Side-chain swaps in a minibinder against a DUF4174 protein

The surface covered by the binder combined an exposed tryptophan, acidic side chains around it and one face of a helix near the end of the chain. It belonged to a DUF4174 domain-containing protein from Rhodobacterales, and the binder was a helical miniprotein of 93 residues. Every structure and every effect on binding described here came from computation, not from a laboratory measurement.

Target sequence: MKHVLSLVFTSFIATMSMAQAAVEGADDPIILSDEVVDLDDFLWSKRPVLIFADSPNDPRFIEQMGYITERLSVLEERDVVVITDTDPGQQRDLRRKLRPRGFTLVLVGKDGVIYLRKPVPWQVREITRTIDKLPVRQQELRDRRPGGS

Starting binder sequence: SPITLIEFLGLAHKRFVALARSLGEEEEERFRERLRRLMIRVARKPRVTEEDVAEVVRLLKEIYSEAEPAEGEEEAFRRFLEAGRELARRLAQ

In silico complex, binder last:
């Protein structure tokens, strides 16, 4: 399976300096923008956060990506991969599976189950709060040594 | 360090679904669905038991006995099954 990772930020997100973005995602970039993705590749290893919008200029998409880029490390700690699709005309498989309308935020757990589906942006704190309540996350936390993060 | 439950389930999915592919597309699909259902049930329990992990290991052994591992991979699959049995024993404690 070939998996192409792209750090293509929209023009709105790219207002951050390239040095800042490179430091935050140097080893394992967690944002996949407008790429073909198979969710089965993430099962039991990552938590997809899917962000759909009708264009990269959607104010809700811009707001959501602003929240995400401010808190990348907190998301990465929870094995989140952020996957964006701002072009419904491409008819990517994720759109066929999830059938979003306009701006749509989706959280998929490591077990492949959808735990959030929202038509408005959410703060990262609310996303991580939801993740921390999930059974698989609770099991991961039980498996950690004391003092681990 | 010892494999954790979630690490075990993730590697099991990746490796044994790939192994099942050697038996054909239809057999891979059946195995994938059986494994996914079982792993979801196990991972969602508030207290995972030795028998829960043993049930996963048994399903992995079924596909291993039916499939042909790629040349050089047989020992890696055997070690993985042993890691699953060790995980099960740790949960019994």
């Amino acid at each position: 399976m070939k998996h192409v990772l792209s750090l293509v930020f929209t023009s709105f997100i790219a207002t951050m300096s390239m040095a800042q973005a490179a430091v935050e995602g140097a080893d394992d970039p967690i944002i996949l923008s407008d790429e073909v993705v198979d969710l089965d590749d993430f099962l039991w290893s990552k938590r997809p956060v899917l962000i759909f919008a009708d264009s990269p200029n959607d104010p809700r998409f811009i707001e959501q990506m602003g929240y995400i880029t401010e808190r990348l490390s907190v998301l990465e700690e929870r094995d989140v991969v952020v996957i964006t699709d701002t072009d419904p005309g491409q008819q990517r498989d994720l759109r066929r599976k999830l059938r979003p309308r306009g701006f749509t935020l989706v959280l998929v757990g490591k077990d492949g189950v959808i735990y959030l589906r929202k038509p408005v942006p959410w703060q990262v704190r609310e996303i991580t709060r939801t993740i921390d309540k999930l059974p698989v996350r609770q099991q991961e936390l039980r498996d950690r040594r004391p003092g681990g993060s | 360090s010892p494999i954790t439950l979630i690490e075990f389930l993730g590697l099991a999915h990746k490796r044994f679904v790939a192994l099942a592919r050697s038996l054909g597309e239809e057999e891979e699909e059946r195995f994938r669905e059986r494994l996914r259902r079982l792993m979801i049930r196990v991972a969602r329990k508030p207290r995972v038991t030795e028998e829960d992990v043993a049930e996963v290991v048994r399903l992995l052994k079924e596909i291993y006995s039916e499939a042909e591992p790629a040349e050089g991979e047989e020992e890696a699959f055997r070690r993985f099954l042993e890691a699953g049995r060790e995980l099960a024993r740790r949960l019994a404690q």

At the start, the binder's Leu9 and His13, on its first helix, and Met39, Ile40 and Ala43, on its second, surrounded the target's Trp44. Thr4, Leu5 and Ile6 lay along the target helix bearing Val136, Gln139, Glu140 and Asp143. The binder's Arg32 and Arg44 formed salt bridges with the target's Asp40 and Asp111, respectively. This design was the first running best, and each step was made on the running best of the moment. Swaps always refer to binder residues.

The first step was Ile6→Arg, and predicted binding worsened sharply. Ile6 had rested against the target's Val136, Gln139 and Glu140, whereas the variant could not be placed on the target with confidence. Arginine might seem a good partner for Glu140, but the result suggested that this spot needed compact, nonpolar packing. The swap was dropped.

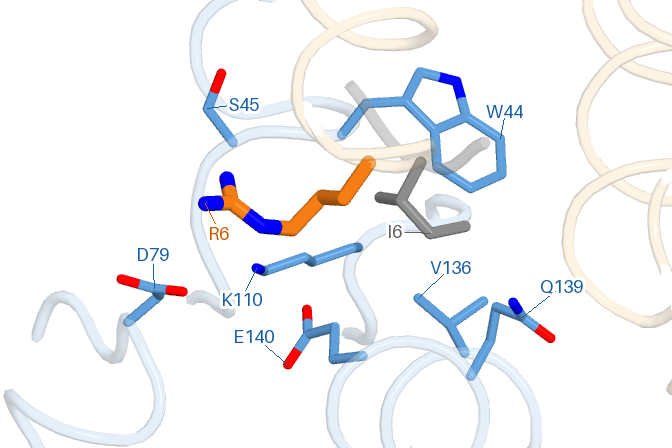
Ile6→Arg near the target's Val136, Gln139 and Glu140, with the old side chain in gray, the new one in orange and target residues in blue. Each close-up shows one of several predicted models, with close polar atoms joined by dashes; the description keeps to bonds found in a majority of the models.

With Ala43→Leu in place, the binder was expected to bind far worse. Leucine still touched the target's Trp44, as alanine had, but the binder shifted, its Ile40 left Trp44 and its Arg44 lost the salt bridge to Asp111. There was probably room for little more than a methyl group at this point on the second helix, and alanine stayed.

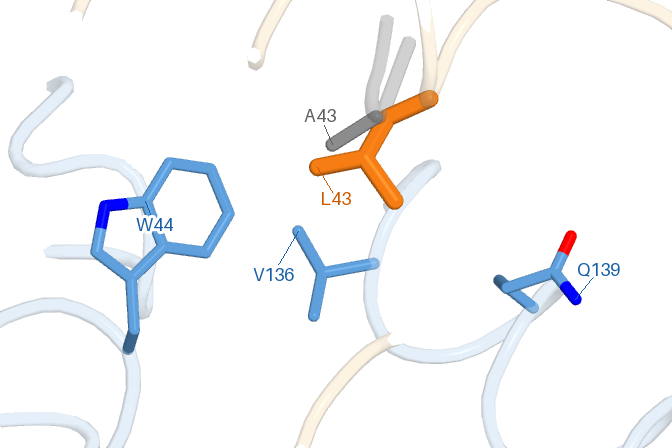
Ala43→Leu with the target's Trp44, Val136 and Gln139.

Against the running best, the Ile6→Lys + Arg32→His variant lost heavily on predicted affinity. It had no reliable binding position. The pair removed both the isoleucine on the target helix and the arginine paired with Asp40, so this step alone could not apportion the damage. Neither swap was kept.

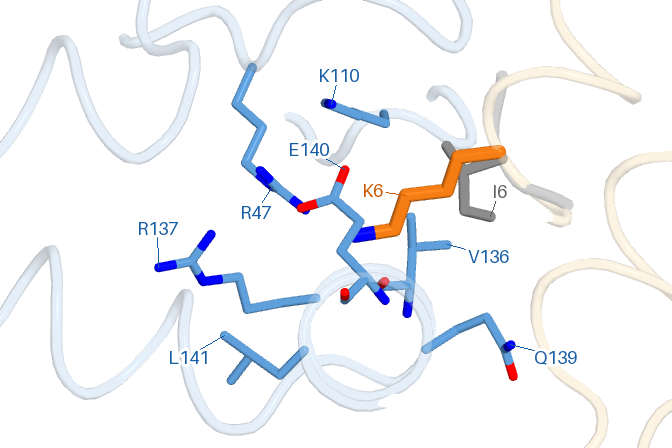
Ile6→Lys, overlaid on the earlier pose, near the target's Val136, Gln139 and Glu140.

When Ile6→Lys was made alone, modelled binding again went down steeply, with no dependable pose. Lysine was thus enough to produce a loss like the previous one, which left the effect of His32 unknown. Like arginine, it put a long, charged chain where a branched hydrocarbon had met Val136, and it was discarded.

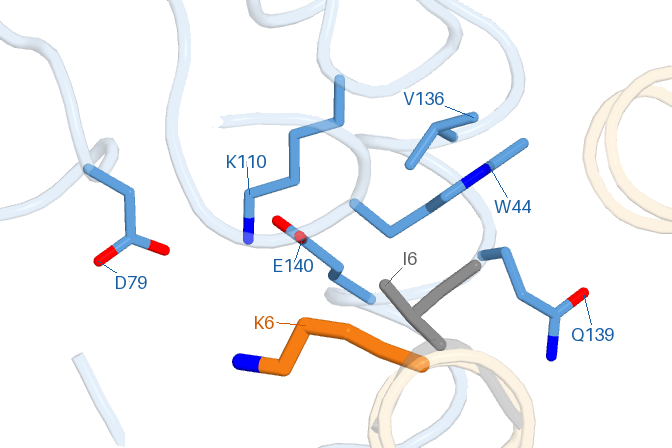
Ile6→Lys, overlaid on the earlier pose, with the target's Trp44, Val136, Gln139 and Glu140.

Arg32→Phe + Met39→Leu appeared highly unfavorable to predicted binding. Again the binder's placement was uncertain. Phenylalanine could not replace the salt bridge to the target's Asp40, and leucine is less adaptable than the methionine that had lain against Trp44. Either could have mattered, and both were set aside.

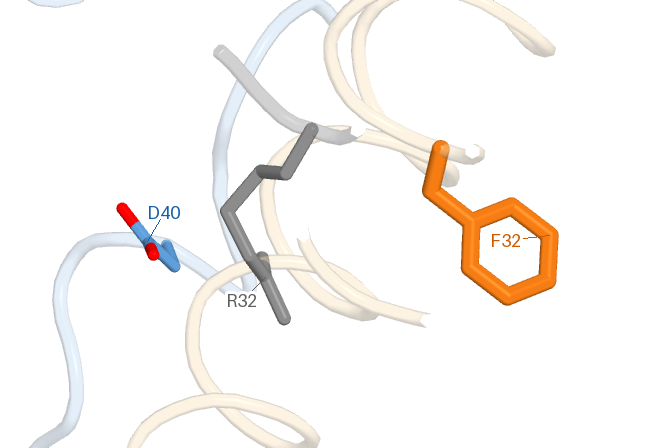
Arg32→Phe, overlaid on the earlier pose, beside the target's Asp40.

Next came Arg36→His, and predicted binding improved. On the binder's second helix, arginine had offered a hydrogen bond to the backbone of the target's Asp111. In an adjusted pose, histidine kept that bond, packed against Asp111 and Trp44, and hydrogen-bonded to Trp44 as well. A short, polar ring seemed to suit a site with both aromatic and polar neighbors. This variant became the running best.

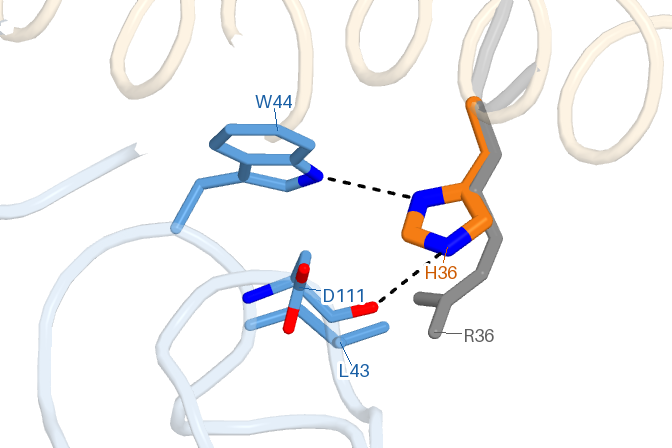
Arg36→His among the target's Leu43, Trp44 and Asp111, with the old binder overlaid on the new pose.

With Arg44→Lys, the binder was predicted to bind less well. In the running best, its Arg44 was no longer paired with the target's Asp111 and simply leaned on Pro135. Lysine kept the Pro135 contact and restored a salt bridge as the pose moved. The contacts did not explain the loss, a reminder that an added ion pair need not help. Arginine remained.

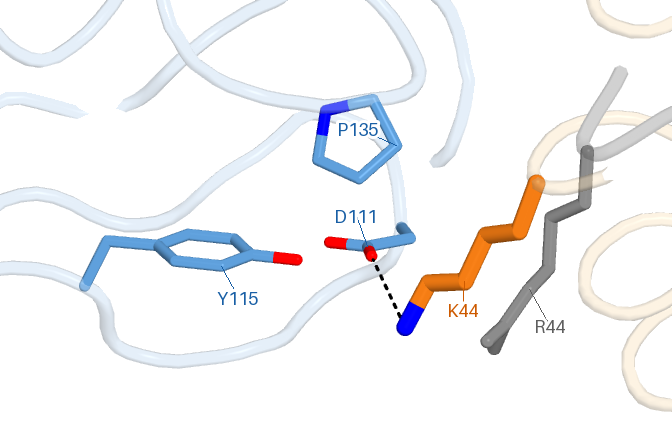
Arg44→Lys with the target's Asp111, Tyr115 and Pro135.

The Ile6→Tyr variant fell far behind the running best in computed affinity. Tyrosine retained isoleucine's packing partners, reached the target's Trp44 and hydrogen-bonded to the backbone of Val136. However, the binder moved, position 6 lost its backbone hydrogen bond to Asp143, and His36 came away from Trp44 and lost its packing on Asp111. The bulky ring apparently fitted only at its neighbors' expense, so it was rejected.

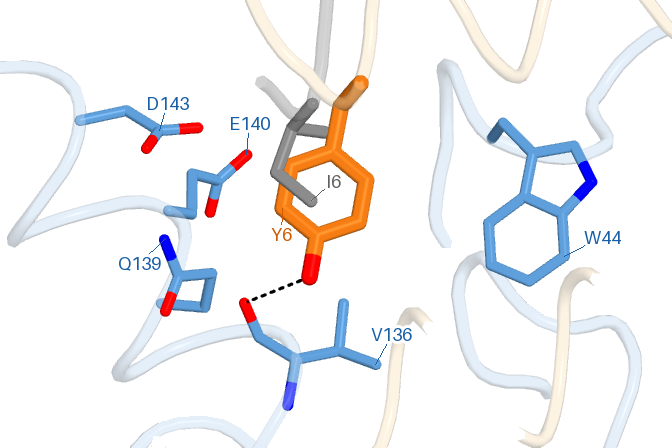
Ile6→Tyr with the target's Trp44, Val136, Gln139, Glu140 and Asp143.

When His13→Asn was made, predicted binding stayed about where it was. Histidine had touched the target's Leu43 and Trp44. The smaller asparagine reached only Trp44, while a shift brought the binder's Leu9 back onto that ring, perhaps in compensation. The running best was unchanged.

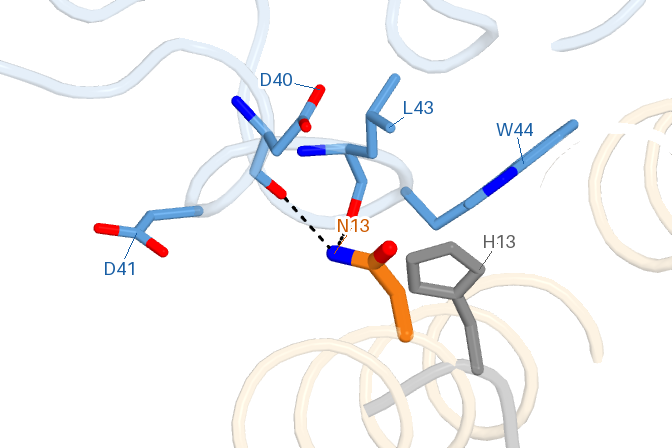
His13→Asn near the target's Asp40, Leu43 and Trp44.

His13→Phe seemed inconsequential for modelled binding. Phenylalanine preserved the contacts with Leu43 and Trp44, and in the shifted pose the binder's Leu9 met Trp44 while His36 lost its packing on Asp111. Position 13 evidently accepted either a small amide or a nonpolar ring at this stage. Histidine was retained.

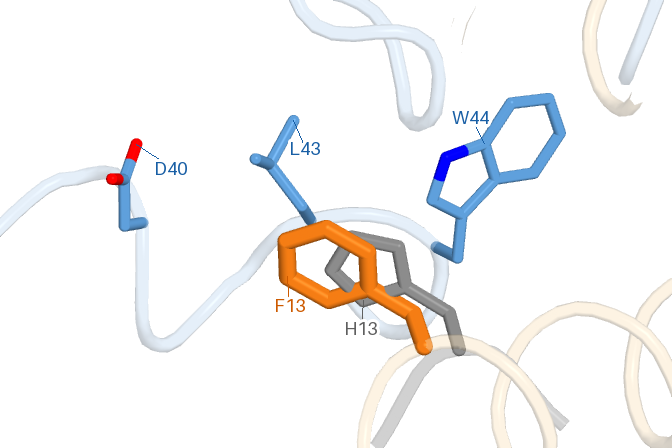
His13→Phe near the target's Asp40, Leu43 and Trp44.

The following swap was Val48→Pro, and predicted binding improved greatly. In the loop after the binder's second helix, valine had only grazed the target's Gln139, whereas proline settled against it. As the binder moved, Leu9 regained Trp44 and His13 hydrogen-bonded to the side chain and backbone of Asp40, though His36 gave up its hydrogen bond to Trp44 and its packing on Asp111. Proline restricts the backbone and may have held the loop in a suitable shape. The variant took over as the running best.

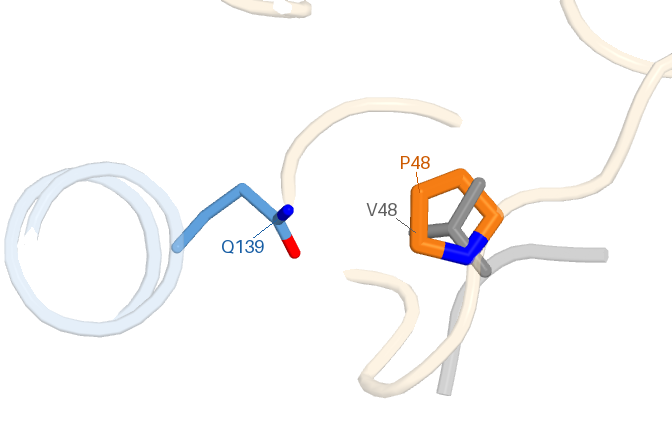
Val48→Pro beside the target's Gln139.

With Ile40→Met + Lys45→Leu in place, the binder was expected to bind much more weakly. Methionine kept isoleucine's contact with the target's Trp44 and extended to Asp111. Loop position 45, formerly just brushing Gln139 and Arg142, made a backbone hydrogen bond to Arg142. Yet the binder's Leu9 left Trp44 and His13 lost its bonds to Asp40. Those losses on the first helix may have outweighed the gains, but neither swap could be singled out, and both were dropped.

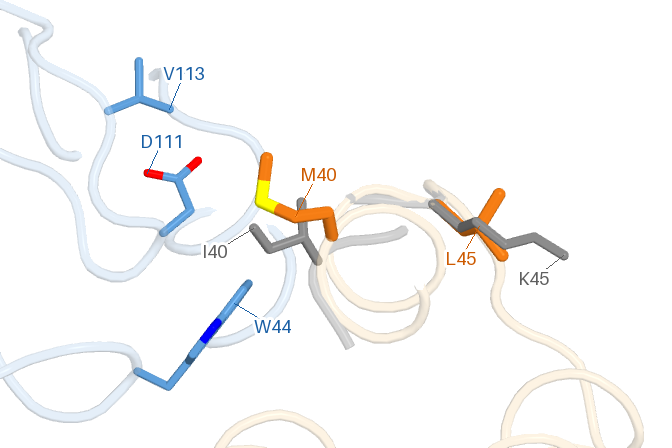
Ile40→Met + Lys45→Leu with the target's Trp44, Asp111 and Val113, the old binder overlaid on the new pose.

Against the running best, Leu9→Ser + Pro46→Asp lost by a wide margin on predicted affinity. Serine still touched the target's Trp44, though it has much less nonpolar surface than leucine. Pro46 had made a backbone hydrogen bond to Arg142, but in the shifted pose aspartate only skimmed Arg142 and Gln139, despite its complementary charge. Thinner packing, a looser loop or both could have been responsible. The pair was not kept.

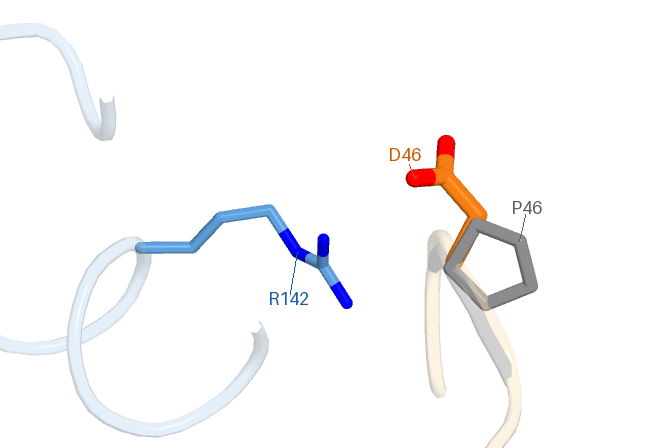
Pro46→Asp near the target's Arg142, with the old binder overlaid on the new pose.

When Val17→Arg + Arg44→Leu was introduced, computed binding went up. Valine, on the first helix, had scarcely reached the target's Asp40, while arginine formed salt bridges with Asp38, Asp40 and Asp41 in an adjusted pose. The binder's Arg44, by then bonded again to Asp111 and Tyr115, gave way to a leucine that kept only the Pro135 contact. A positive charge in the acidic cluster was an appealing explanation, although neither swap was tested alone. Both passed into the running best.

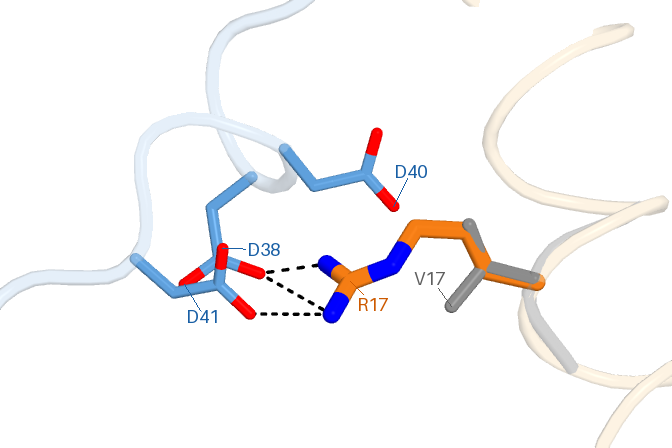
Val17→Arg with the target's Asp38, Asp40 and Asp41, the old binder overlaid on the new pose.

Ile6→His was unfavorable to predicted binding. Histidine stayed on the target's Gln139 and Glu140 and hydrogen-bonded to the Glu140 backbone, but lacked isoleucine's contacts with Trp44 and Val136. The binder shifted, losing the Leu5 contact with Gln139 and the Pro46 bond to Arg142, while its Arg90 paired with Asp143. New polar contacts seemingly could not replace the nonpolar fit, and isoleucine stayed.

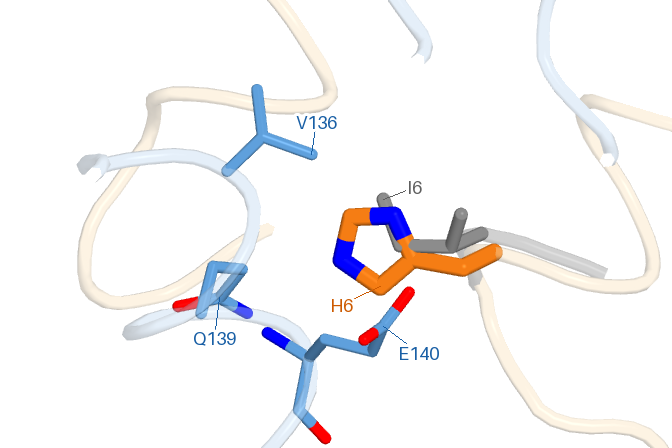
Ile6→His with the target's Val136, Gln139 and Glu140, the old binder overlaid on the new pose.

Then came Glu75→Gln, and predicted binding held roughly level. Neither side chain, on the binder's fourth helix, made a lasting contact with the target, so removing the charge presumably had little to act on. The swap was not adopted.

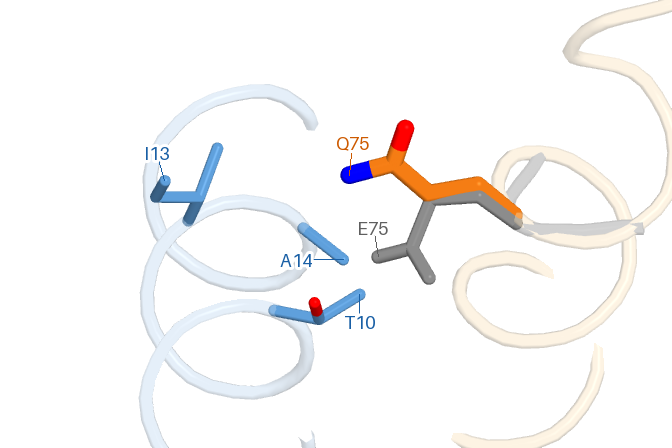
Glu75→Gln with the target's Thr10, Ile13 and Ala14, the old binder overlaid on the new pose.

With Ile6→Leu + His36→Arg, the binder was predicted to bind far worse. Leucine kept the target's Trp44, Val136 and Glu140 but missed Gln139. Arginine made no steady contact where histidine had engaged Leu43, Trp44 and the Asp111 backbone. A salt bridge between the binder's Glu7 and the target's Arg144 appeared as the pose moved. The loss agreed with the earlier preference for histidine at 36, but leucine's share was unknown, and both swaps were dropped.

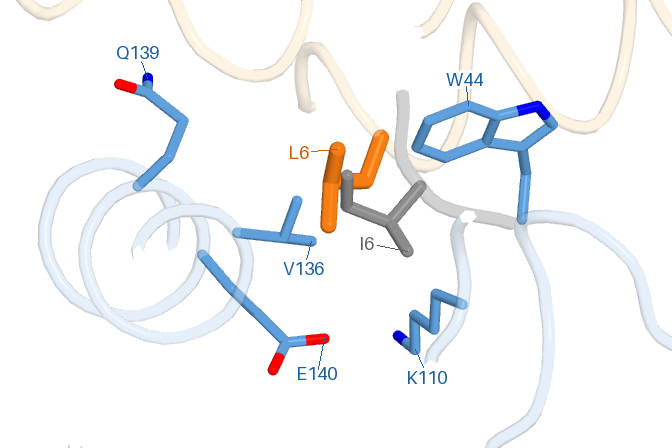
Ile6→Leu with the target's Trp44, Val136, Gln139 and Glu140.

The best design overall carried Val17→Arg + Arg36→His + Arg44→Leu + Val48→Pro. It had a confidently modelled interface and was predicted to bind far better than the start.

Final binder sequence: SPITLIEFLGLAHKRFRALARSLGEEEEERFRERLHRLMIRVALKPRPTEEDVAEVVRLLKEIYSEAEPAEGEEEAFRRFLEAGRELARRLAQ

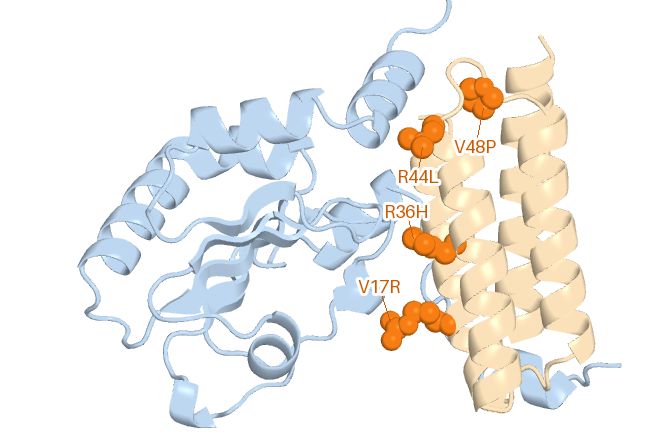
The final complex, with the target in pale blue, the binder in pale orange and side chains that differ from the start as orange spheres.

For this target, the predictions favored a close, largely nonpolar fit around Trp44. That meant isoleucine at binder position 6, spanning Trp44 and Val136, a small alanine at 43, and histidine at 36 beside Leu43, Trp44 and the Asp111 backbone. Leu9, Met39 and Ile40 completed the pocket, though they were changed only in pairs with other positions. In the loop, proline at 48 against Gln139 gave the largest kind of gain, next to Pro46 and its backbone bond to Arg142. The acidic patch of Asp38, Asp40 and Asp41 was met by arginines at 17 and 32, and the design that gained Arg17 also had leucine at 44 against Pro135. Positions 13 and 75 tolerated the swaps tried. The predictions argued against charged or aromatic side chains at 6, extra bulk at 43, lysine at 44, and trading a snug fit for an extra salt bridge or hydrogen bond.